# Mutating a minibinder against a TPM domain-containing protein

Target sequence: MFFSEAERNQITEAIRKAELKTSGEIKVHVEEHCPHDEPLIRAQEVFSFLSLDHTAYRNGVLFYISITDRKFAILGDIGIHEKTGPDFWKEEKKIMFDNLHIGHTIDGLCLAIEKAGEALQKYFPYEMKGDVNEISNEISFGKKK

Starting binder sequence: DEDEALEEFKEMLEYAKKEYPNAEIKVYPVPEGDRITLLILVEDEEESLLVTFTLEIDKDGNIIEARAKRFSYVVIGD

Predicted starting complex, target first:
Amino acid sequence: MFFSEAERNQITEAIRKAELKTSGEIKVHVEEHCPHDEPLIRAQEVFSFLSLDHTAYRNGVLFYISITDRKFAILGDIGIHEKTGPDFWKEEKKIMFDNLHIGHTIDGLCLAIEKAGEALQKYFPYEMKGDVNEISNEISFGKKK
Amino acid sequence: DEDEALEEFKEMLEYAKKEYPNAEIKVYPVPEGDRITLLILVEDEEESLLVTFTLEIDKDGNIIEARAKRFSYVVIGD
Repeated sequence: MFFSEAERNQITEAIRKAELKTSGEIKVHVEEHCPHDEPLIRAQEVFSFLSLDHTAYRNGVLFYISITDRKFAILGDIGIHEKTGPDFWKEEKKIMFDNLHIGHTIDGLCLAIEKAGEALQKYFPYEMKGDVNEISNEISFGKKK
Repeated sequence: DEDEALEEFKEMLEYAKKEYPNAEIKVYPVPEGDRITLLILVEDEEESLLVTFTLEIDKDGNIIEARAKRFSYVVIGD
């Protein structure tokens, strides 16, 4: 409901492309307003709600978005921090910041997701085990009208 | 009891300050019905490390749970 069907498909496609490169699981959570002043409080709540800590390598990733508040965060599980340095999210942060600045939120999000897949690939390459790839339900919507 | 919960919270906060001396530390009360969670948010921007310490307390002041979680993170905002 927050995005058009075309916008949702764009996000889903970006997630699909990123997950083809890495064993990391990527989810996007979108809500109109952040219920906390600090977006990290909400992002860590959502990370748990979506069970993103249930990966073998502790490499789940959440893109948190509060549209009206313009609050964005990327959370990676501790497995990412343990293998990477402090600049790991630098490119994605810049992509999001630059596109948010000019009102191109969906384009920025999708590009950042694809770059996250590329960045994760070096440390957590995709593992093909005969699994069927499923992309449905990769977007979580904060609701409660 | 409330005195025990307060002492545990103080110990968690002192631990966080010692372990993450360069981090920004923020404290948030998060009420949930008749319970309350005291959240210590540790933002180590230099390491891109987020640590959360939580102390969940019931209506009688008894500690239900104490835990810590760690994340790789960035925040993007206007």

The target was a TPM domain-containing protein from Spirosomataceae, and the binder was a 78-residue minibinder. All structures and binding effects were computed rather than measured.

The site centred on a target strand running from Arg70 to Gly76. The binder's fourth strand paired with it, with Ser72, Val74 and Ile76 making backbone hydrogen bonds to target Gly76, Ile74 and Phe72, respectively. On one side, the target presented Glu38, Leu40, Ile41, Gln44 and Phe47. On the other lay His81, Pro86, Trp89, Lys93, Met96 and Phe97.

1. Given F71I and D78L, the binder was predicted to bind far worse than the starting design. No reliable complex emerged. Binder Phe71, on the pairing strand, had rested against target Gln44, Phe47 and Leu75, while Asp78, at the chain's end, only grazed target Arg70. Losing the broad aromatic ring was the likelier cause, though the mutations were not separated.

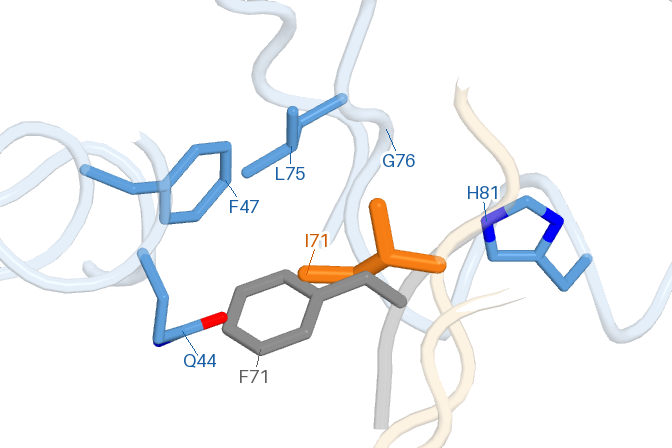
F71I beside target Gln44, Phe47 and Leu75, with the old side chain in gray, the new one in orange and target residues in blue. In every panel, a dashed line is a polar contact in that particular model; a bond that most other predictions lack is treated as absent in the text.

2. The E43A, E47L, Y73V, V74I variant showed much poorer predicted binding. Binder Glu43 and Tyr73 had touched target Leu40, the Glu47 backbone had hydrogen-bonded to target His81, and Val74 had met target Ile74, Trp89 and Lys93. Shrinking two side chains around Leu40 may have left it uncovered, but without a dependable model no single mutation could be blamed.

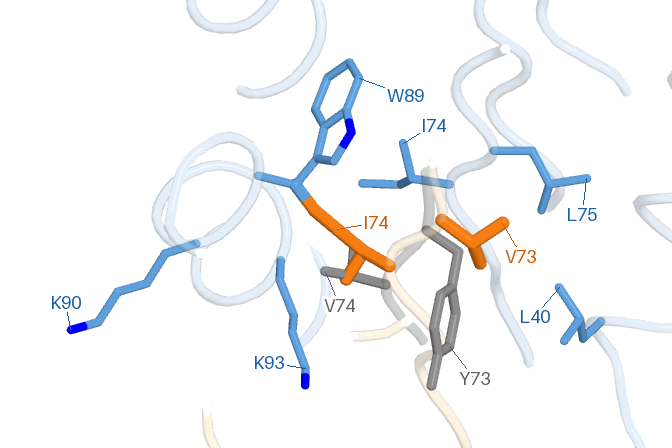
V74I and Y73V with target Leu40, Ile74, Trp89 and Lys93.

3. Against the target, the L49I, D78N variant was computed to perform worse than the starting design. Ile49, in the third strand, still touched target His81, and Asn78 still grazed target Arg70. Binder Ser72 lost contact with target Ile80, and Ile76 with target Ile74, suggesting a small shift along the paired strand.

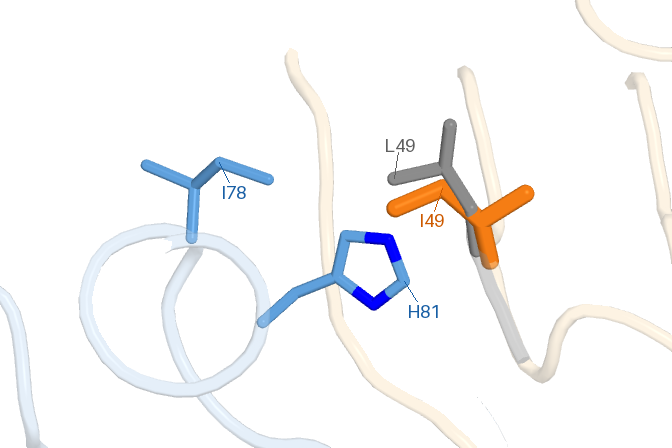
L49I with target Ile78 and His81.

4. With E2G and S48G, the binder was expected to bind better. Position 2, in the first helix, had no lasting target contact before or after. Binder Ser48 had lain against target Pro86 and hydrogen-bonded to its backbone, whereas Gly48 only brushed His81 and Pro86. Binder Ile76 also lost contact with target Ile74, so the contacts did not explain the gain. Both mutations were carried forward in the best design so far.

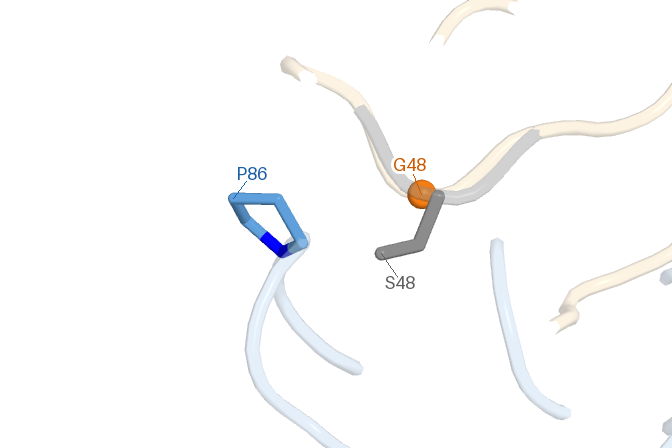
S48G beside target Pro86.

5. The E43K, G48D, K69N, S72Y variant showed far poorer modelled binding. Lys43 formed a salt bridge with target Glu38, and Tyr72 reached the backbone of target Gly85, Asp87 and Phe88. However, Asp48 put like charges together at target Asp87, and hydrogen bonds from position 72 to target Trp89 and from position 69 to target Ser48 disappeared. Binder Leu41, Leu49 and Phe71 each lost a contact too, perhaps because the bulky tyrosine displaced the sheet.

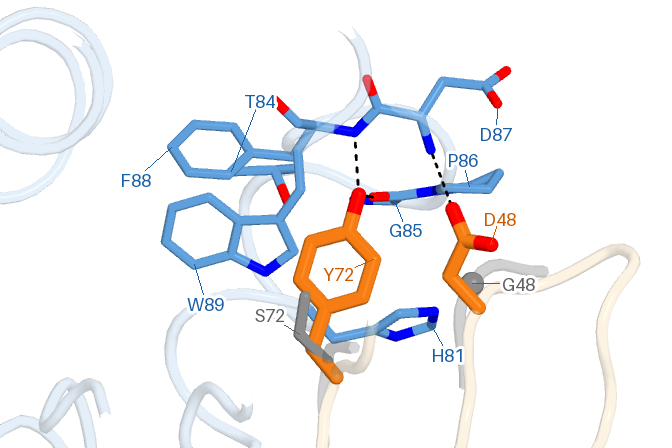
S72Y and G48D with target His81, Pro86, Asp87, Phe88 and Trp89.

6. The G48W, F71G variant was predicted to perform far worse than the best design so far. Its placement on the target was uncertain. Glycine removed the ring that had covered target Gln44, Phe47, Leu75 and Gly76, and it generally destabilizes strands. Tryptophan may also have crowded target His81 and Pro86.

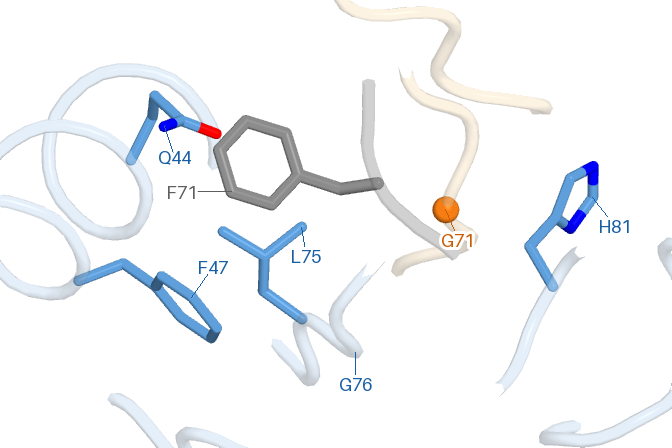
F71G with target Gln44, Phe47, Leu75 and Gly76.

7. Given E32Q and L50Y, the binder was expected to bind much worse. No convincing complex was obtained. Binder Glu32 had made no consistent target contact, while Leu50, in the third strand, had touched target Leu40. Suspicion therefore fell on tyrosine, whose larger ring and polar tip may not have fitted this hydrophobic junction.

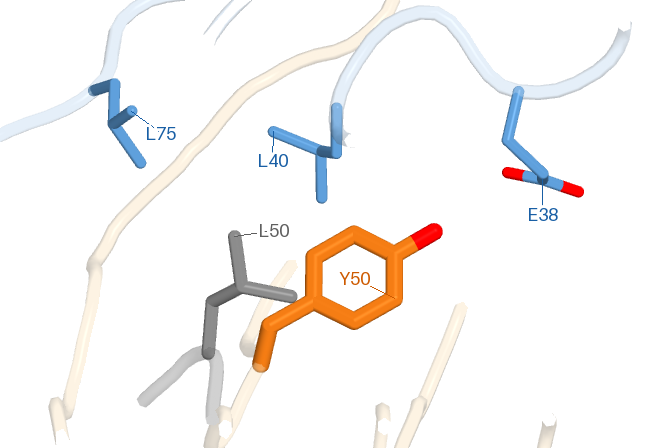
L50Y with target Glu38, Leu40 and Leu75.

8. The V74L, D78G variant showed essentially unchanged predicted binding. Leu74 kept valine's backbone bond and its contacts with target Ile74, Trp89 and Lys93, and added target Phe72. Gly78 made only glancing contacts, and binder Lys69 lost its hydrogen bond to target Ser48. A somewhat larger aliphatic residue seemed tolerable at 74, but neither mutation was kept.

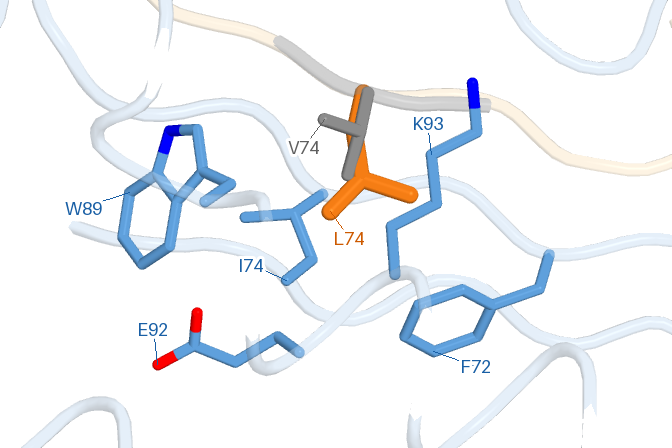
V74L with target Phe72, Ile74, Trp89 and Lys93.

9. The L41R, E46Y, E47L, S72K variant was computed to fare far worse than the best design so far. It could not be placed reliably. Binder Leu41 had touched target Glu38 and Leu40, and Ser72 had nestled among target Gly76, Ile80 and His81 while hydrogen-bonding to Trp89. Long, charged side chains plausibly suited neither spot, although the two loop mutations near target His81 and Pro86 could have contributed.

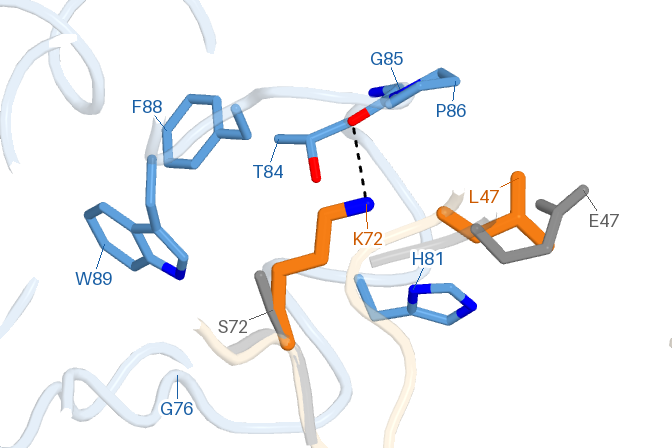
S72K and E47L with target Gly76, His81, Pro86 and Trp89.

10. With L39D, E46L, E47Q and S72D, the binder was predicted to bind far worse. The model gave no trustworthy arrangement. One aspartate replaced a hydrophobic contact with target Ile41, and the other replaced the serine bonded to target Trp89. Burying carboxylates is costly, which offered an explanation, but the loop mutations at 46 and 47 again confounded it.

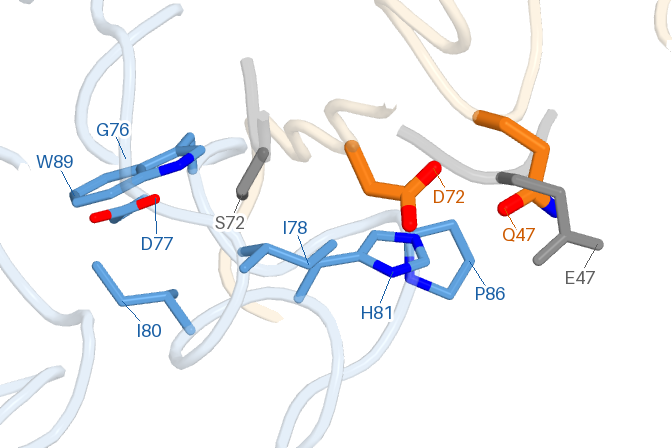
S72D and E47Q, with the variant laid onto the earlier design's pose, near target Gly76, Ile80, His81 and Trp89.

11. The L39I, K69S, I76F, D78N variant showed better predicted binding. Phe76 kept the backbone bond to target Phe72 and the contacts with Phe72, Lys93, Met96 and Phe97, and extended to Leu100. Asn78 hydrogen-bonded to target Glu38 and lay against Pro39, where aspartate would have brought a repelling charge. Ile39 still touched target Ile41, now joined by binder Leu41, while Ser69 gave up the bond to target Ser48.

Fuller hydrophobic coverage and the neutral terminal side chain may both have helped, though D78N had also appeared in the weaker candidate 3. All four mutations were carried forward in the new best design so far.

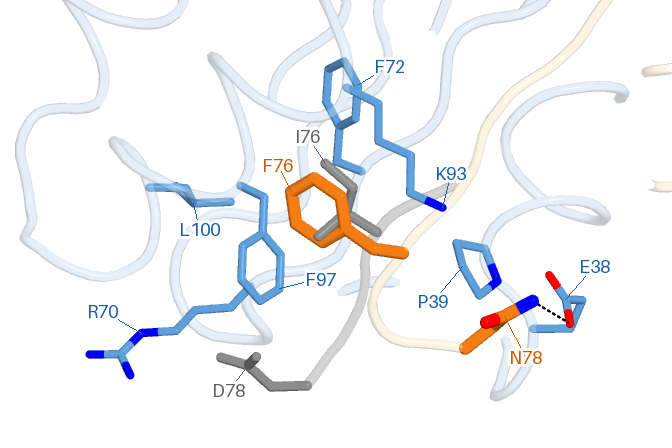
I76F and D78N with target Glu38, Pro39, Phe72, Phe97 and Leu100.

12. Against the target, the L41R, E46I variant was modelled as far worse than the best design so far. Position 46 only skimmed target Pro86 either way. Arg41, in the second strand, gained a salt bridge with target Glu38 but lost Leu40, and binder Tyr28, Ile39 and Ser72 each lost a contact. New polar bonds to target Glu38 and Gln44 apparently could not make up for the looser packing.

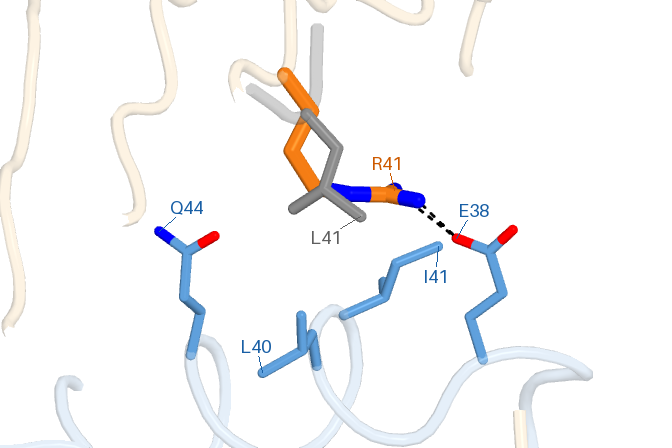
L41R with target Glu38, Leu40, Ile41 and Gln44.

13. Given F71E and V75Y, the binder was expected to bind worse. Tyr75 reproduced valine's contacts with target Pro39, Leu40 and Ala73. Glu71 hydrogen-bonded to target Gln44 but laid a charged side chain against Phe47 and Leu75, probably a poor substitute for an aromatic ring. Binder Asn78 also lost target Glu38, and Ser72 lost target Ile80, despite some new contacts elsewhere.

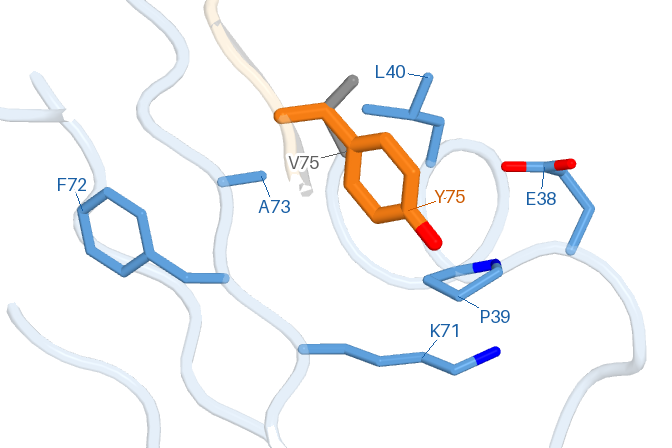
V75Y with target Pro39, Leu40 and Ala73.

14. The G48V, R70H variant showed much poorer computed binding. No well-defined complex formed. Valine added branched bulk near target His81 and Pro86, while histidine shortened the binder side chain that had lain against target Ile78. Either could have been responsible.

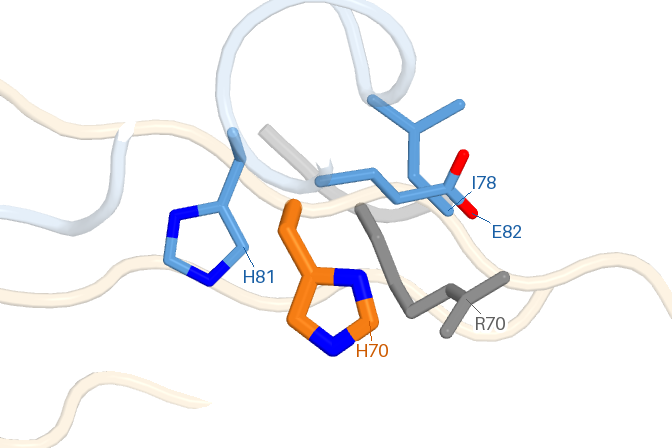
R70H with target Ile78, His81 and Glu82.

15. The Y28F, V75K variant was predicted to perform on par with the best design so far. Phe28, in the first strand, kept tyrosine's contacts with target Glu38 and Ile41, suggesting that the hydroxyl was dispensable. Lys75 traded contact with target Pro39 for a salt bridge to Glu38 while retaining Leu40 and Ala73. Neither mutation was adopted.

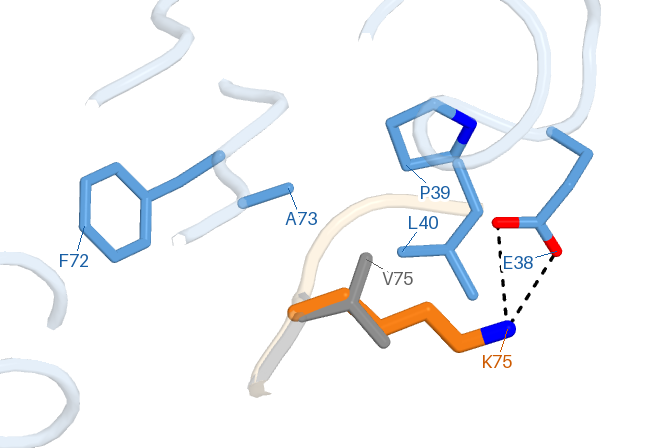
V75K with target Glu38, Pro39, Leu40 and Ala73.

16. With V75S and G77E, the binder was expected to bind about as well as before. Ser75 lost target Pro39 but kept Leu40, Ala73 and the backbone bond to Lys93. Glu77 picked up target Pro39 and Lys71, though close to the like charge of Glu38. Binder Asn78 left Glu38 and Pro39 for a backbone bond with target Arg70. The tail seemed able to rearrange at little cost, and the mutations were not kept.

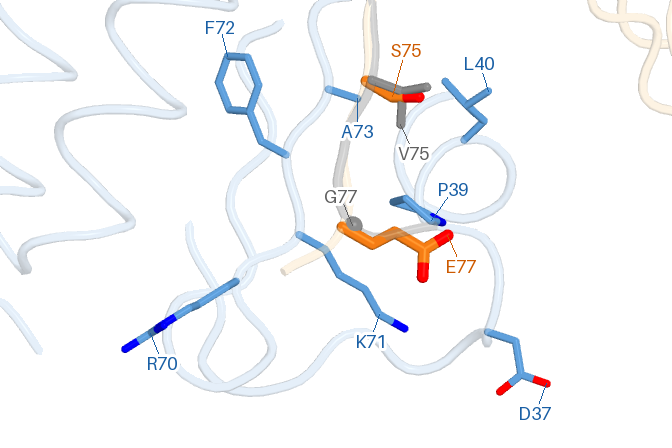
V75S and G77E with target Pro39, Leu40, Lys71 and Ala73.

17. The E32V, E45W, L49I, F71R variant showed far poorer predicted binding. Val32 and Trp45 made no lasting target contact, and Ile49 still touched target His81. Arg71 bonded to target Gln44 and Asp77, but lost Leu75 and approached the like charge of target Arg58. Neighbouring binder Ser72 lost its packing against target Gly76 and Ile80. Polar bonds again seemed unable to replace the ring at 71, though other mutations were present.

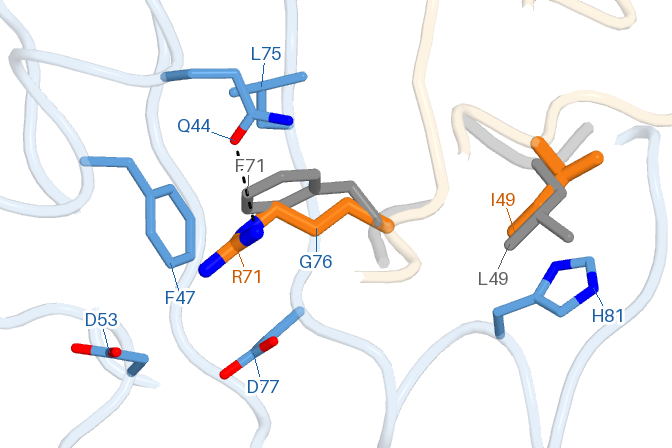
F71R and L49I with target Gln44, Phe47, Leu75, Asp77 and His81.

18. Against the target, the V75K, F76I variant was computed to perform about level with the best design so far. Lys75 again formed a salt bridge with target Glu38. Ile76 gave up target Leu100 but retained Phe72, Lys93, Met96 and Phe97, and binder Ser72 lost target Ile80. Phenylalanine was thus not essential at 76, at least alongside Lys75. Neither mutation was carried forward.

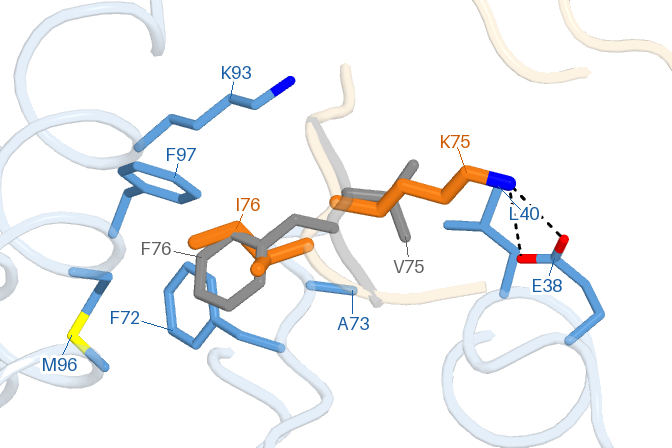
F76I and V75K with target Glu38, Phe72, Met96 and Phe97.

The best design overall was candidate 11, carrying E2G, L39I, S48G, K69S, I76F and D78N. It was predicted to bind better than the starting design, and its interface was modelled with confidence.

Final binder sequence: DGDEALEEFKEMLEYAKKEYPNAEIKVYPVPEGDRITLIILVEDEEEGLLVTFTLEIDKDGNIIEARASRFSYVVFGN

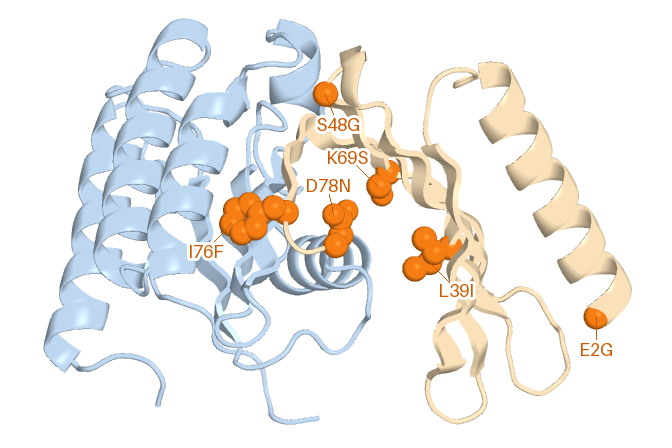
The whole final complex, with the target in pale blue, the binder in pale orange and side chains that differ from the start as orange spheres.

The predictions favored a binder strand paired with target Phe72, Ile74 and Gly76, with closely fitting, mostly hydrophobic side chains around it. They favored phenylalanine at binder position 71 over target Phe47 and Leu75, and a small serine at 72 bonded to target Trp89. Every candidate that replaced either fared worse, though always with other mutations present. Valine or leucine suited 74, and phenylalanine or isoleucine suited 76, facing target Phe72, Met96 and Phe97.

On the flanks, the predictions favored aliphatic residues at binder positions 39, 41 and 50 and an aromatic ring at 28, covering target Leu40 and Ile41. The best design also had glycine at 48, near target Pro86, and a neutral asparagine at 78, near target Glu38. Position 75 and the tail appeared the most forgiving. The changes to avoid were added bulk at 48, 50 or 72 and charges at 39, 41, 71 or 72, even where a charge offered a new salt bridge.